# Shaping a minibinder against a fungal TUDOR domain protein

The starting design is a helical minibinder of 88 residues that rests mainly on its fourth helix. Its target is the hypervirulence associated protein TUDOR domain-containing protein from Agaricomycetes, possibly a single domain of it.

Target: MTHYKSGDKVEYRPIGGASDNVAHSTGEIVDVVEEENGEKKYAIKNDNTGKTANYMEMNIVKKI

Starting binder: SVAIYKERLIKALDKLAEILKGKGLSSKQKADAYTSVTAKVLGVPKSKLSTLINNVFKSKKGNDSADAIEDSIIDNLLKVGIDDLINQ

Folding the sequences together gives this model.
């Protein structure tokens, strides 16, 4: 089972849904928080903007 | 230089996000504001940007943070090529 963790470099979609050919981003996971329902939130620092925002696993495409 | 335009755009969009914070704007109103600021920074007509930026706001689902929107706009512009947009 693949797990994403702090320090992982990832390709991801900052905006969910792939129907509109939105560009993928790259970034580093800087924190992982598990919610009460067992769902994980990933804080990802974008490589191009330096901004950190929270994402769901479904936003992550793969480790790079 | 692409790096200079990227830096200017990030700063301008950070300012815009603060101005829009808490105003309760619709996705269309936000898309129009982001398109206008981006066009001004890059020195291009809004018509070159409207489809790209509208797609960001149309695709947004459950993640409407200003940082995620900014990341998406910047990465979409870099994929298209900022130089290509300015020089066409």
């Amino acid at each position: 089972m693949t797990h994403y963790k702090s320090g992982d470099k990832v390709e991801y979609r900052p905006i969910g849904g792939a129907s509109d050919n939105v560009a993928h981003s790259t970034g580093e996971i800087v924190d992982v928080v598990e919610e009460e329902n067992g769902e994980k939130k990933y804080a990802i620092k974008n490589d191009n903007t330096g901004k950190t925002a929270n994402y769901m696993e479904m936003n992550i495409v793969k480790k790079i | 230089s692409v790096a200079i335009y990227k830096e200017r755009l990030i700063k301008a969009l950070d300012k815009l996000a603060e101005i829009l914070k808490g105003k309760g704007l619709s996705s269309k109103q936000k898309a129009d504001a982001y398109t206008s600021v981006t066009a001004k920074v890059l020195g291009v007509p809004k018509s070159k940007l409207s489809t790209l930026i509208n797609n960001v706001f149309k695709s947004k689902k459950g993640n409407d943070s200003a940082d995620a929107i900014e990341d998406s706009i910047i990465d979409n512009l870099l994929k298209v090529g900022i130089d290509d947009l300015i020089n066409q």

On helix 4, binder D75 hydrogen bonds to target S25, N46 and N48, and binder D71 to target T49, while binder S72 lies against target I15. From helix 1, binder K6, I10 and D14 meet target N48, T49 and K51, respectively. Below, residues belong to the binder unless marked as the target's.

All structures and outcomes here are computed predictions about the interface, not measurements. Each mutant is compared with its parent, the best design up to that point.

## 1. D14K and K58L

D14 forms a salt bridge with target K51, and K58 grazes target D20. What do D14K and K58L do?

The mutant ranks lower, so the starting design remains the parent. No reliable bound arrangement emerges. Placing a positive charge opposite target K51 may cause repulsion, though K58L could also contribute.

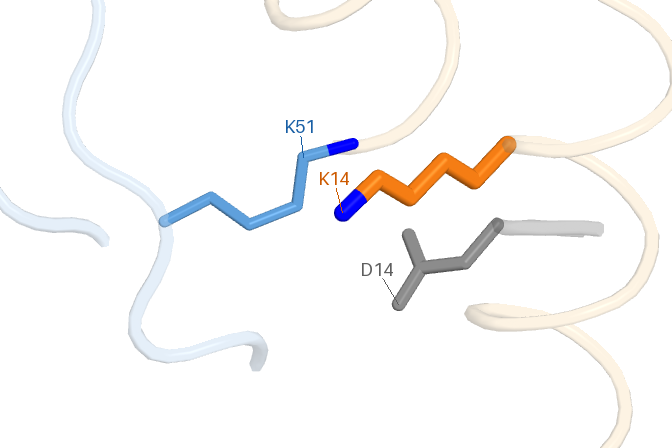
D14K beside target K51, with the old side chain gray, the new one orange and target residues blue. These views use one predicted model apiece and draw its polar contacts as dashes; the text goes by what most predictions agree on, which may be fewer bonds.

## 2. S72A and N76S

S72 touches target I15, while N76 rests on target A23 and hydrogen bonds to its backbone. How does the design fare with S72A and N76S?

Predicted binding is stronger, and both substitutions are kept. A72 contacts target P14 as well as I15, S76 retains the backbone bond, and D71 gains hydrogen bonds to target Y12 and Y55. A methyl group plausibly suits the nonpolar proline and isoleucine better than a hydroxyl, although neither substitution is tested alone.

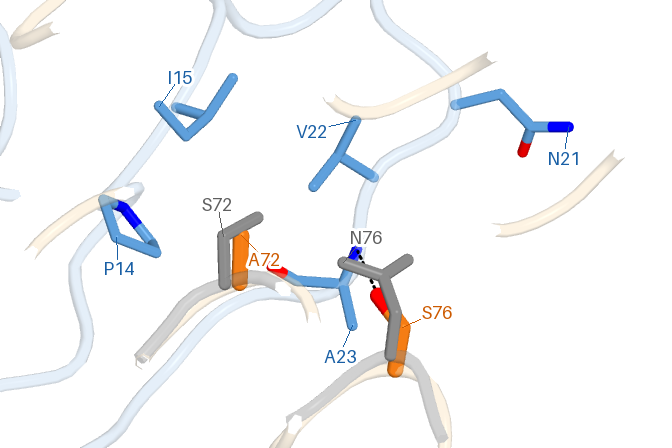
S72A and N76S with target P14, I15 and A23.

## 3. D67N and L78I

On helix 4, D67 lies against target K51 and L78 against target N48. What follows from D67N and L78I?

This mutant ranks higher and becomes the parent. Both contacts persist, and N67 adds a hydrogen bond to the backbone of target T52. Unlike aspartate, asparagine can donate a hydrogen bond from its side chain, which may explain the pair's gain.

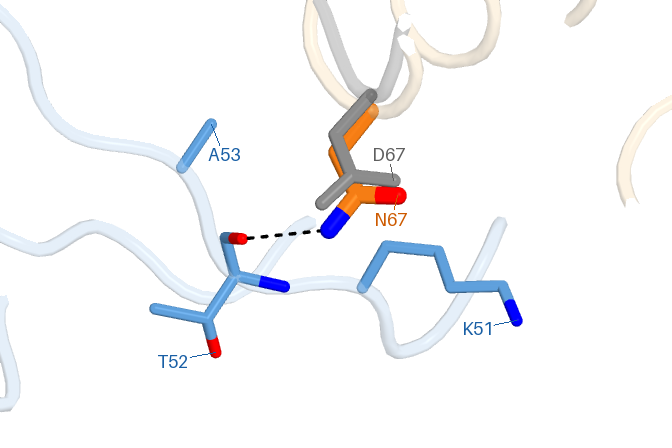
D67N with target K51, T52 and A53.

## 4. K60A and I78L

Loop residue K60 has no persistent contact in this parent, and I78 touches target N48. What happens when K60A accompanies the reversion I78L?

The pair is expected to enhance affinity and is carried forward. L78 still meets target N48, while A60, D64 and I69 all settle against target I15. Some contacts go, including the bond from D71 to target Y12. Removing the long lysine may let the binder close around target I15, though the restored leucine could share the credit.

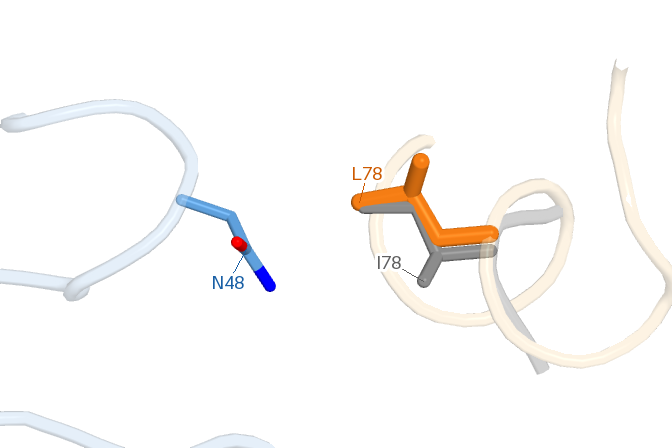
I78L beside target N48.

## 5. I10L and D75N

I10 rests on target T49, and D75 hydrogen bonds to target S25, N46 and N48. How do I10L and D75N affect the design?

Predicted binding is far weaker, and the parent stays. L10 keeps its contact, but N75 loses the bond to target N46. This cluster of hydrogen bond donors probably prefers a carboxylate, which accepts through both oxygens, to a neutral amide.

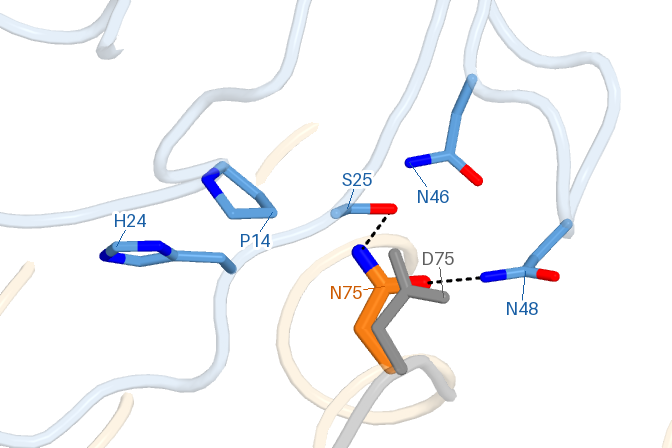
D75N with target S25, N46 and N48.

## 6. A68I and D75Y

A68 brushes target P14, I15, A53 and Y55, while D75 bonds to the polar cluster of target S25, N46 and N48. What comes of A68I and D75Y?

The mutant ranks far lower and is dropped. It cannot be placed on the target with confidence. Tyrosine presumably cannot reproduce the aspartate's bonds, and isoleucine may crowd its neighbours.

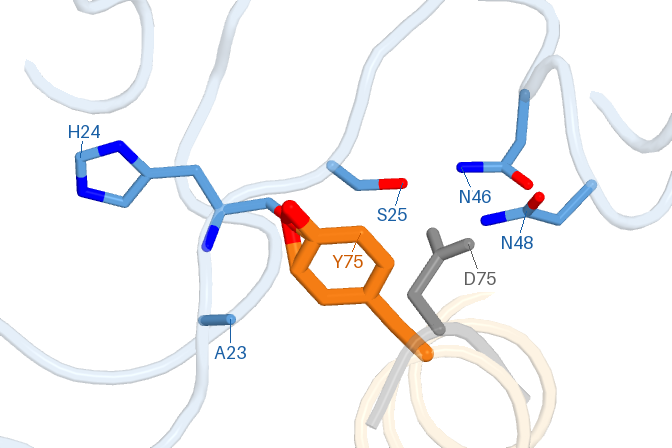
D75Y with target A23, H24, S25, N46 and N48.

## 7. D64L and A72I

Loop residue D64 touches target I15, and A72 sits against target P14 and I15. How does this nonpolar patch respond to D64L and A72I?

They are expected to reduce affinity greatly, and neither is kept. Both positions retain their partners, but I69 leaves target I15 and N55 loses a bond to the backbone of target N21. The added bulk may push the surrounding surfaces apart.

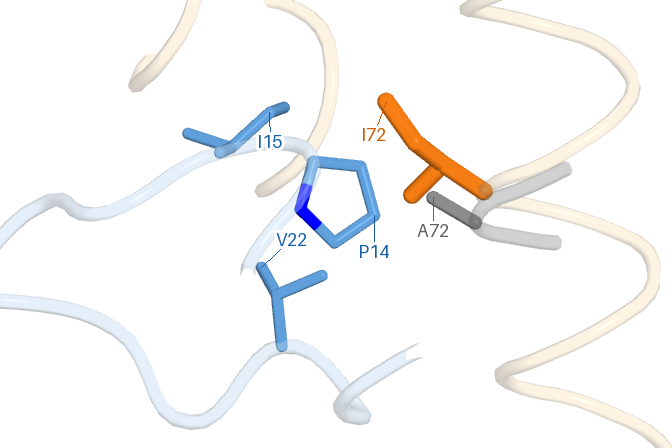
A72I with target P14, I15 and V22.

## 8. I69Y and D75N

I69 lies on target I15, and D75 engages the target's polar cluster. Where do I69Y and D75N leave the design?

It ranks far below the parent, which stands. Y69 still reaches target I15, but V56 and D64 lose it. N75 keeps its bond to target N48 while trading those to target S25 and N46 for the backbone of target A23 and H24. Either disturbance could account for the drop.

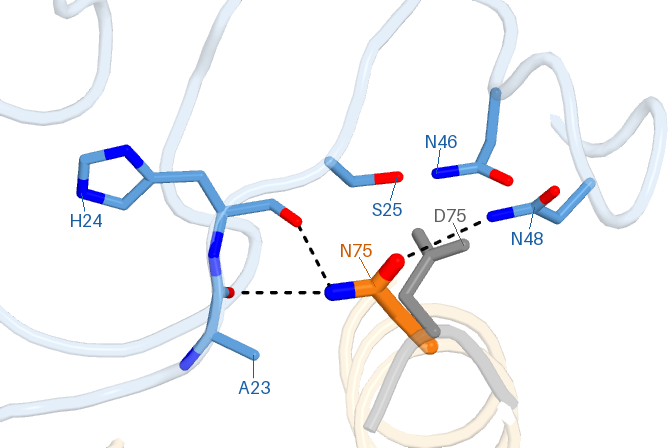
D75N with target A23, H24, S25, N46 and N48.

## 9. A72S and S76N

A72 contacts target P14 and I15, while S76 now only skims target V22 and A23. What if A72S and S76N restore the starting residues?

Predicted binding is much weaker, so A72 and S76 stay. N76 makes fuller contact with target V22 and A23, including a backbone hydrogen bond, but S72 loses target P14. As in mutant 2, the nonpolar fit at 72 may matter more than extra contact at 76.

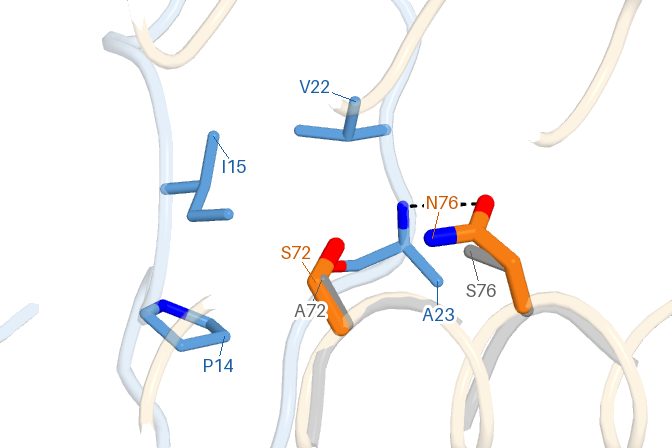
A72S and S76N with target P14, I15, V22 and A23.

## 10. I69Y and S76F

I69 meets target I15, and S76 lightly touches target V22 and A23. What do the aromatic substitutions I69Y and S76F bring?

The mutant ranks far lower and is set aside. Y69 lies on target I15 and F76 on target A23, but D64 loses target I15 and N55 its bond to target N21. Accommodating the rings may displace helix 3 and the following loop.

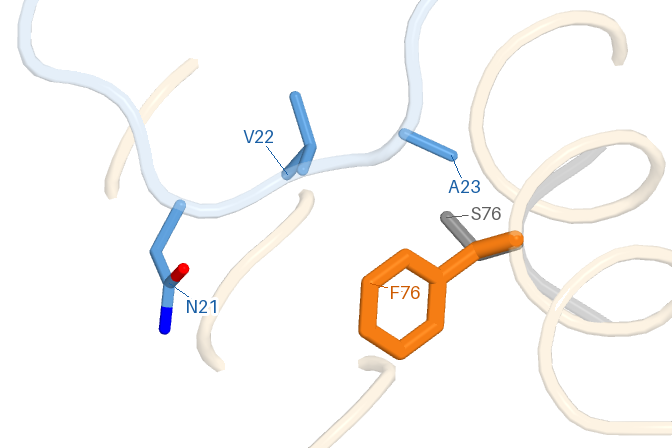
S76F with target N21, V22 and A23.

## 11. S59T and D75N

S59, on helix 3, touches target D20, and D75 bonds to the target's polar cluster. What is the effect of S59T with D75N?

A large reduction in affinity is expected, and the parent is retained. T59 extends its reach to target I15 and V22, but N75 bonds to the backbone of target A23 and H24 instead of the cluster. D75N has now fared badly with three different partners, making it the likely cause.

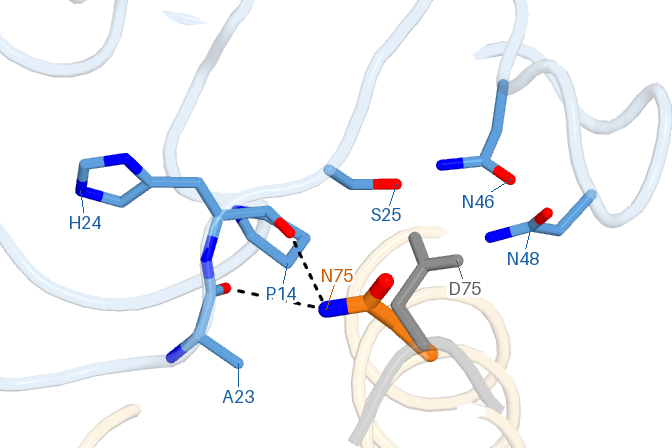
D75N among target A23, H24, S25, N46 and N48.

## 12. I10K and L78T

I10 and L78 provide nonpolar contact with target T49 and N48, respectively. What happens when I10K and L78T make them polar?

Predicted binding is far weaker, and neither is adopted. K10 hydrogen bonds to the backbone of target T49, and T78 to target N48. These bonds may not repay the cost of stripping water from the new polar groups.

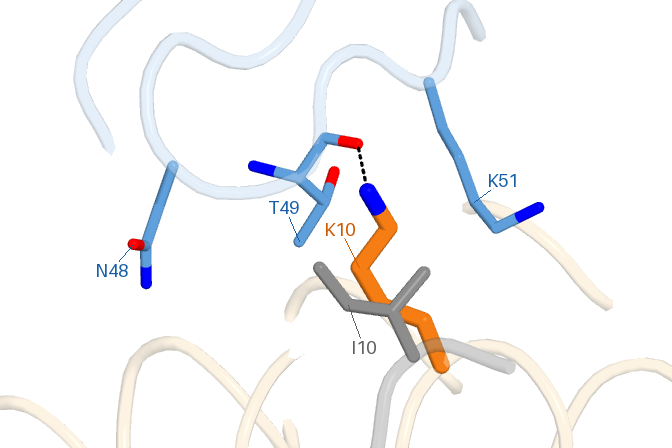
I10K with target N48, T49 and K51.

## 13. K61M and A72S

Loop residue K61 has no lasting contact, whereas A72 touches target P14 and I15. How do K61M and A72S compare with the parent?

The mutant ranks lower and is not kept. M61 also finds no steady partner, and S72 again loses target P14. This supports a preference for alanine at 72, though an indirect effect of K61M remains possible.

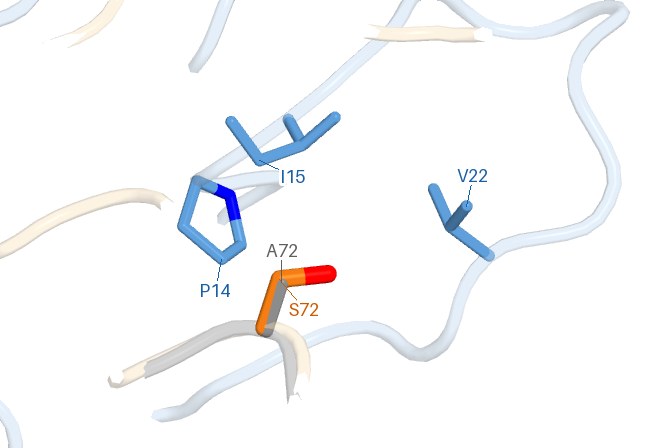
A72S with target P14, I15 and V22.

## 14. K61M and A68V

K61 lacks a steady partner, and A68 makes glancing contact with target P14, I15, A53 and Y55. What results from K61M with A68V?

Predicted binding is much weaker, leaving the parent in place. V68 rests on target Y55, but N55, S59 and I69 lose their hold on target N21, D20 and I15, respectively. The branched valine may act as a wedge that shifts the binder.

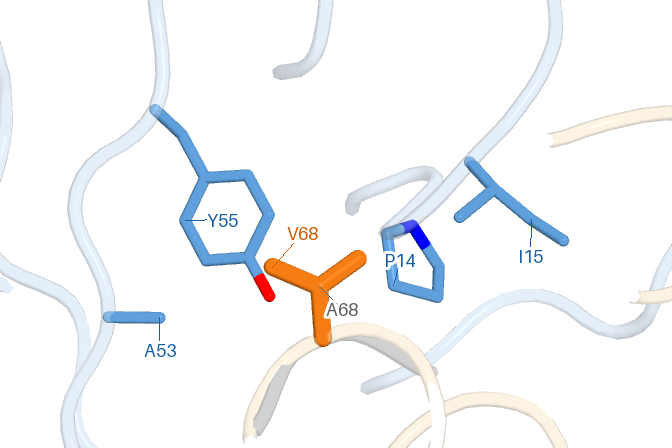
A68V with target P14, I15, A53 and Y55.

## 15. D75E and L78Y

D75 bonds to target S25, N46 and N48, and L78 leans on that same N48. How do the larger residues of D75E and L78Y fare?

The mutant ranks far lower and is discarded. E75 bonds to target S25 and N48 but misses target N46, and Y78 hardly reaches target N48. Since glutamate preserves the charge, length probably matters at 75 too, although the tyrosine may share the blame.

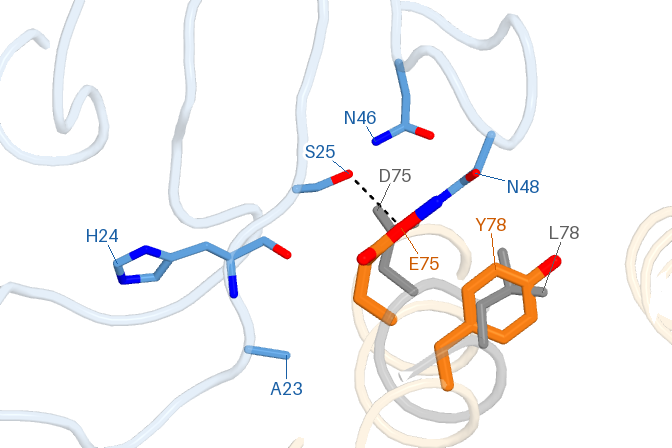
D75E and L78Y with target S25, N46 and N48.

## 16. D14S and L78K

D14 pairs with the charge of target K51, and L78 lies against target N48. What changes with D14S and L78K?

They are expected to reduce affinity sharply, so the parent remains. S14 hydrogen bonds to target K51, and K78 to target N48. These bonds appear to be a poor exchange for a salt bridge and a nonpolar contact.

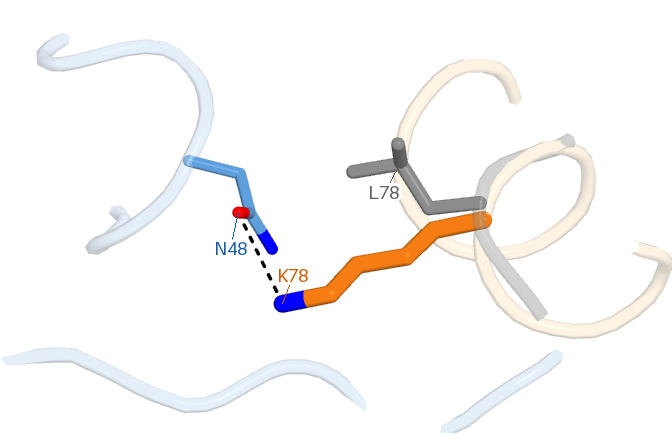
L78K beside target N48.

## 17. K6Y and N67Y

K6 and N67 hydrogen bond to the backbone of target N48 and T52, respectively, and N67 also touches target K51. What do K6Y and N67Y do?

The mutant ranks lower and is passed over. Y6 has no consistent contact, and Y67 keeps only target K51. Losing the backbone bonds is the likely cost.

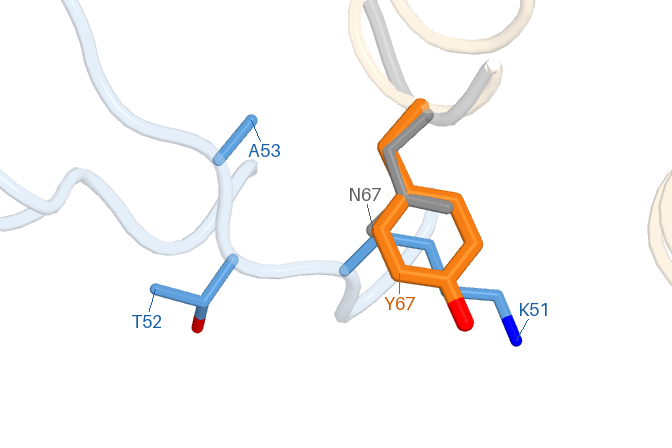
N67Y with target K51, T52 and A53.

## 18. A68L and A72R

A68 brushes target P14, I15, A53 and Y55, and A72, a helical turn away, contacts target P14 and I15. How are A68L and A72R received?

Predicted binding is far weaker, and both alanines stay. With no dependable model of the complex, contacts cannot explain the result, but crowding would fit the other enlargements at these positions.

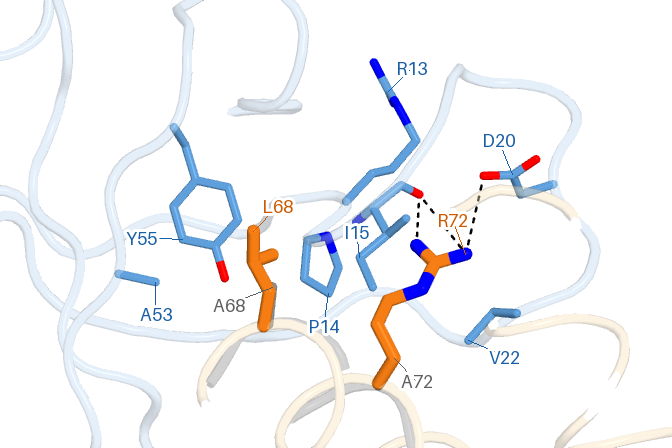
A72R and A68L with target P14, I15, A53 and Y55.

## 19. D14R and A72Y

D14 forms its salt bridge with target K51, and A72 meets target P14 and I15. What follows from D14R and A72Y?

The mutant ranks far lower, and the parent holds. No bound position is predicted with confidence. Arginine may repel target K51, while tyrosine is probably too large for the space at 72.

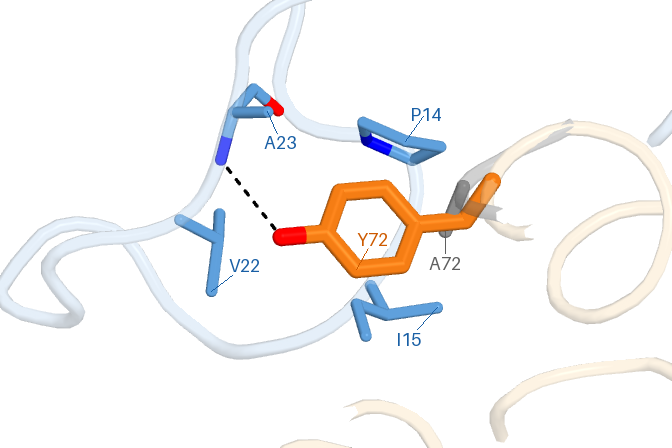
A72Y with target P14, I15, V22 and A23.

## What this target wants from a binder

The best design is mutant 4, which carries K60A, D67N, S72A and N76S, with leucine restored at 78. It ranks far higher than the start, and its interface is predicted with confidence.

Final binder: SVAIYKERLIKALDKLAEILKGKGLSSKQKADAYTSVTAKVLGVPKSKLSTLINNVFKSAKGNDSANAIEDAIIDSLLKVGIDDLINQ

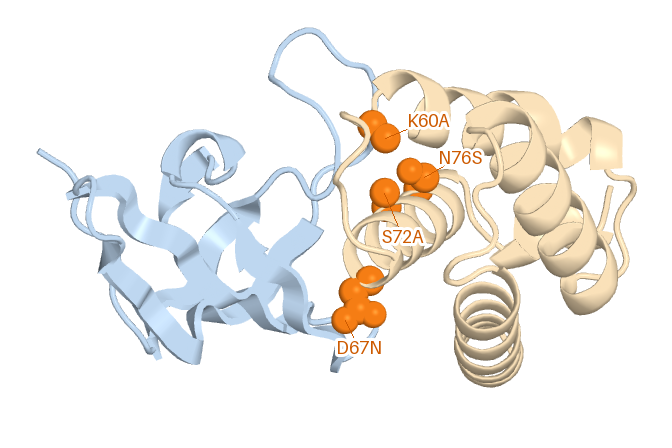
The final complex, with the target pale blue, the binder pale orange and side chains that differ from the start as orange spheres.

Because the substitutions come in pairs, preferences at single positions are inferences. The predictions most consistently favor aspartate at 75, facing target S25, N46 and N48. Every mutant with asparagine, glutamate or tyrosine there ranks far lower. Nearby, D71 bonds to target T49, though it is never varied.

Around target P14 and I15, the predictions favor small side chains: alanine at 60, 68 and 72, with serine close by at 76. These seem to let V56, D64 and I69 gather around target I15.

Along target N48 to T52, they favor aspartate at 14 opposite target K51, lysine at 6 and asparagine at 67 for bonds to the target's backbone, and aliphatic residues at 10 and 78.

They disfavor a positive charge at 14, polar replacements at 10 and 78, and added bulk at 68, 69, 72 or 76. On this target, a new contact is seldom predicted to help if it disturbs the fit around I15 or the hydrogen bonds made by binder D75.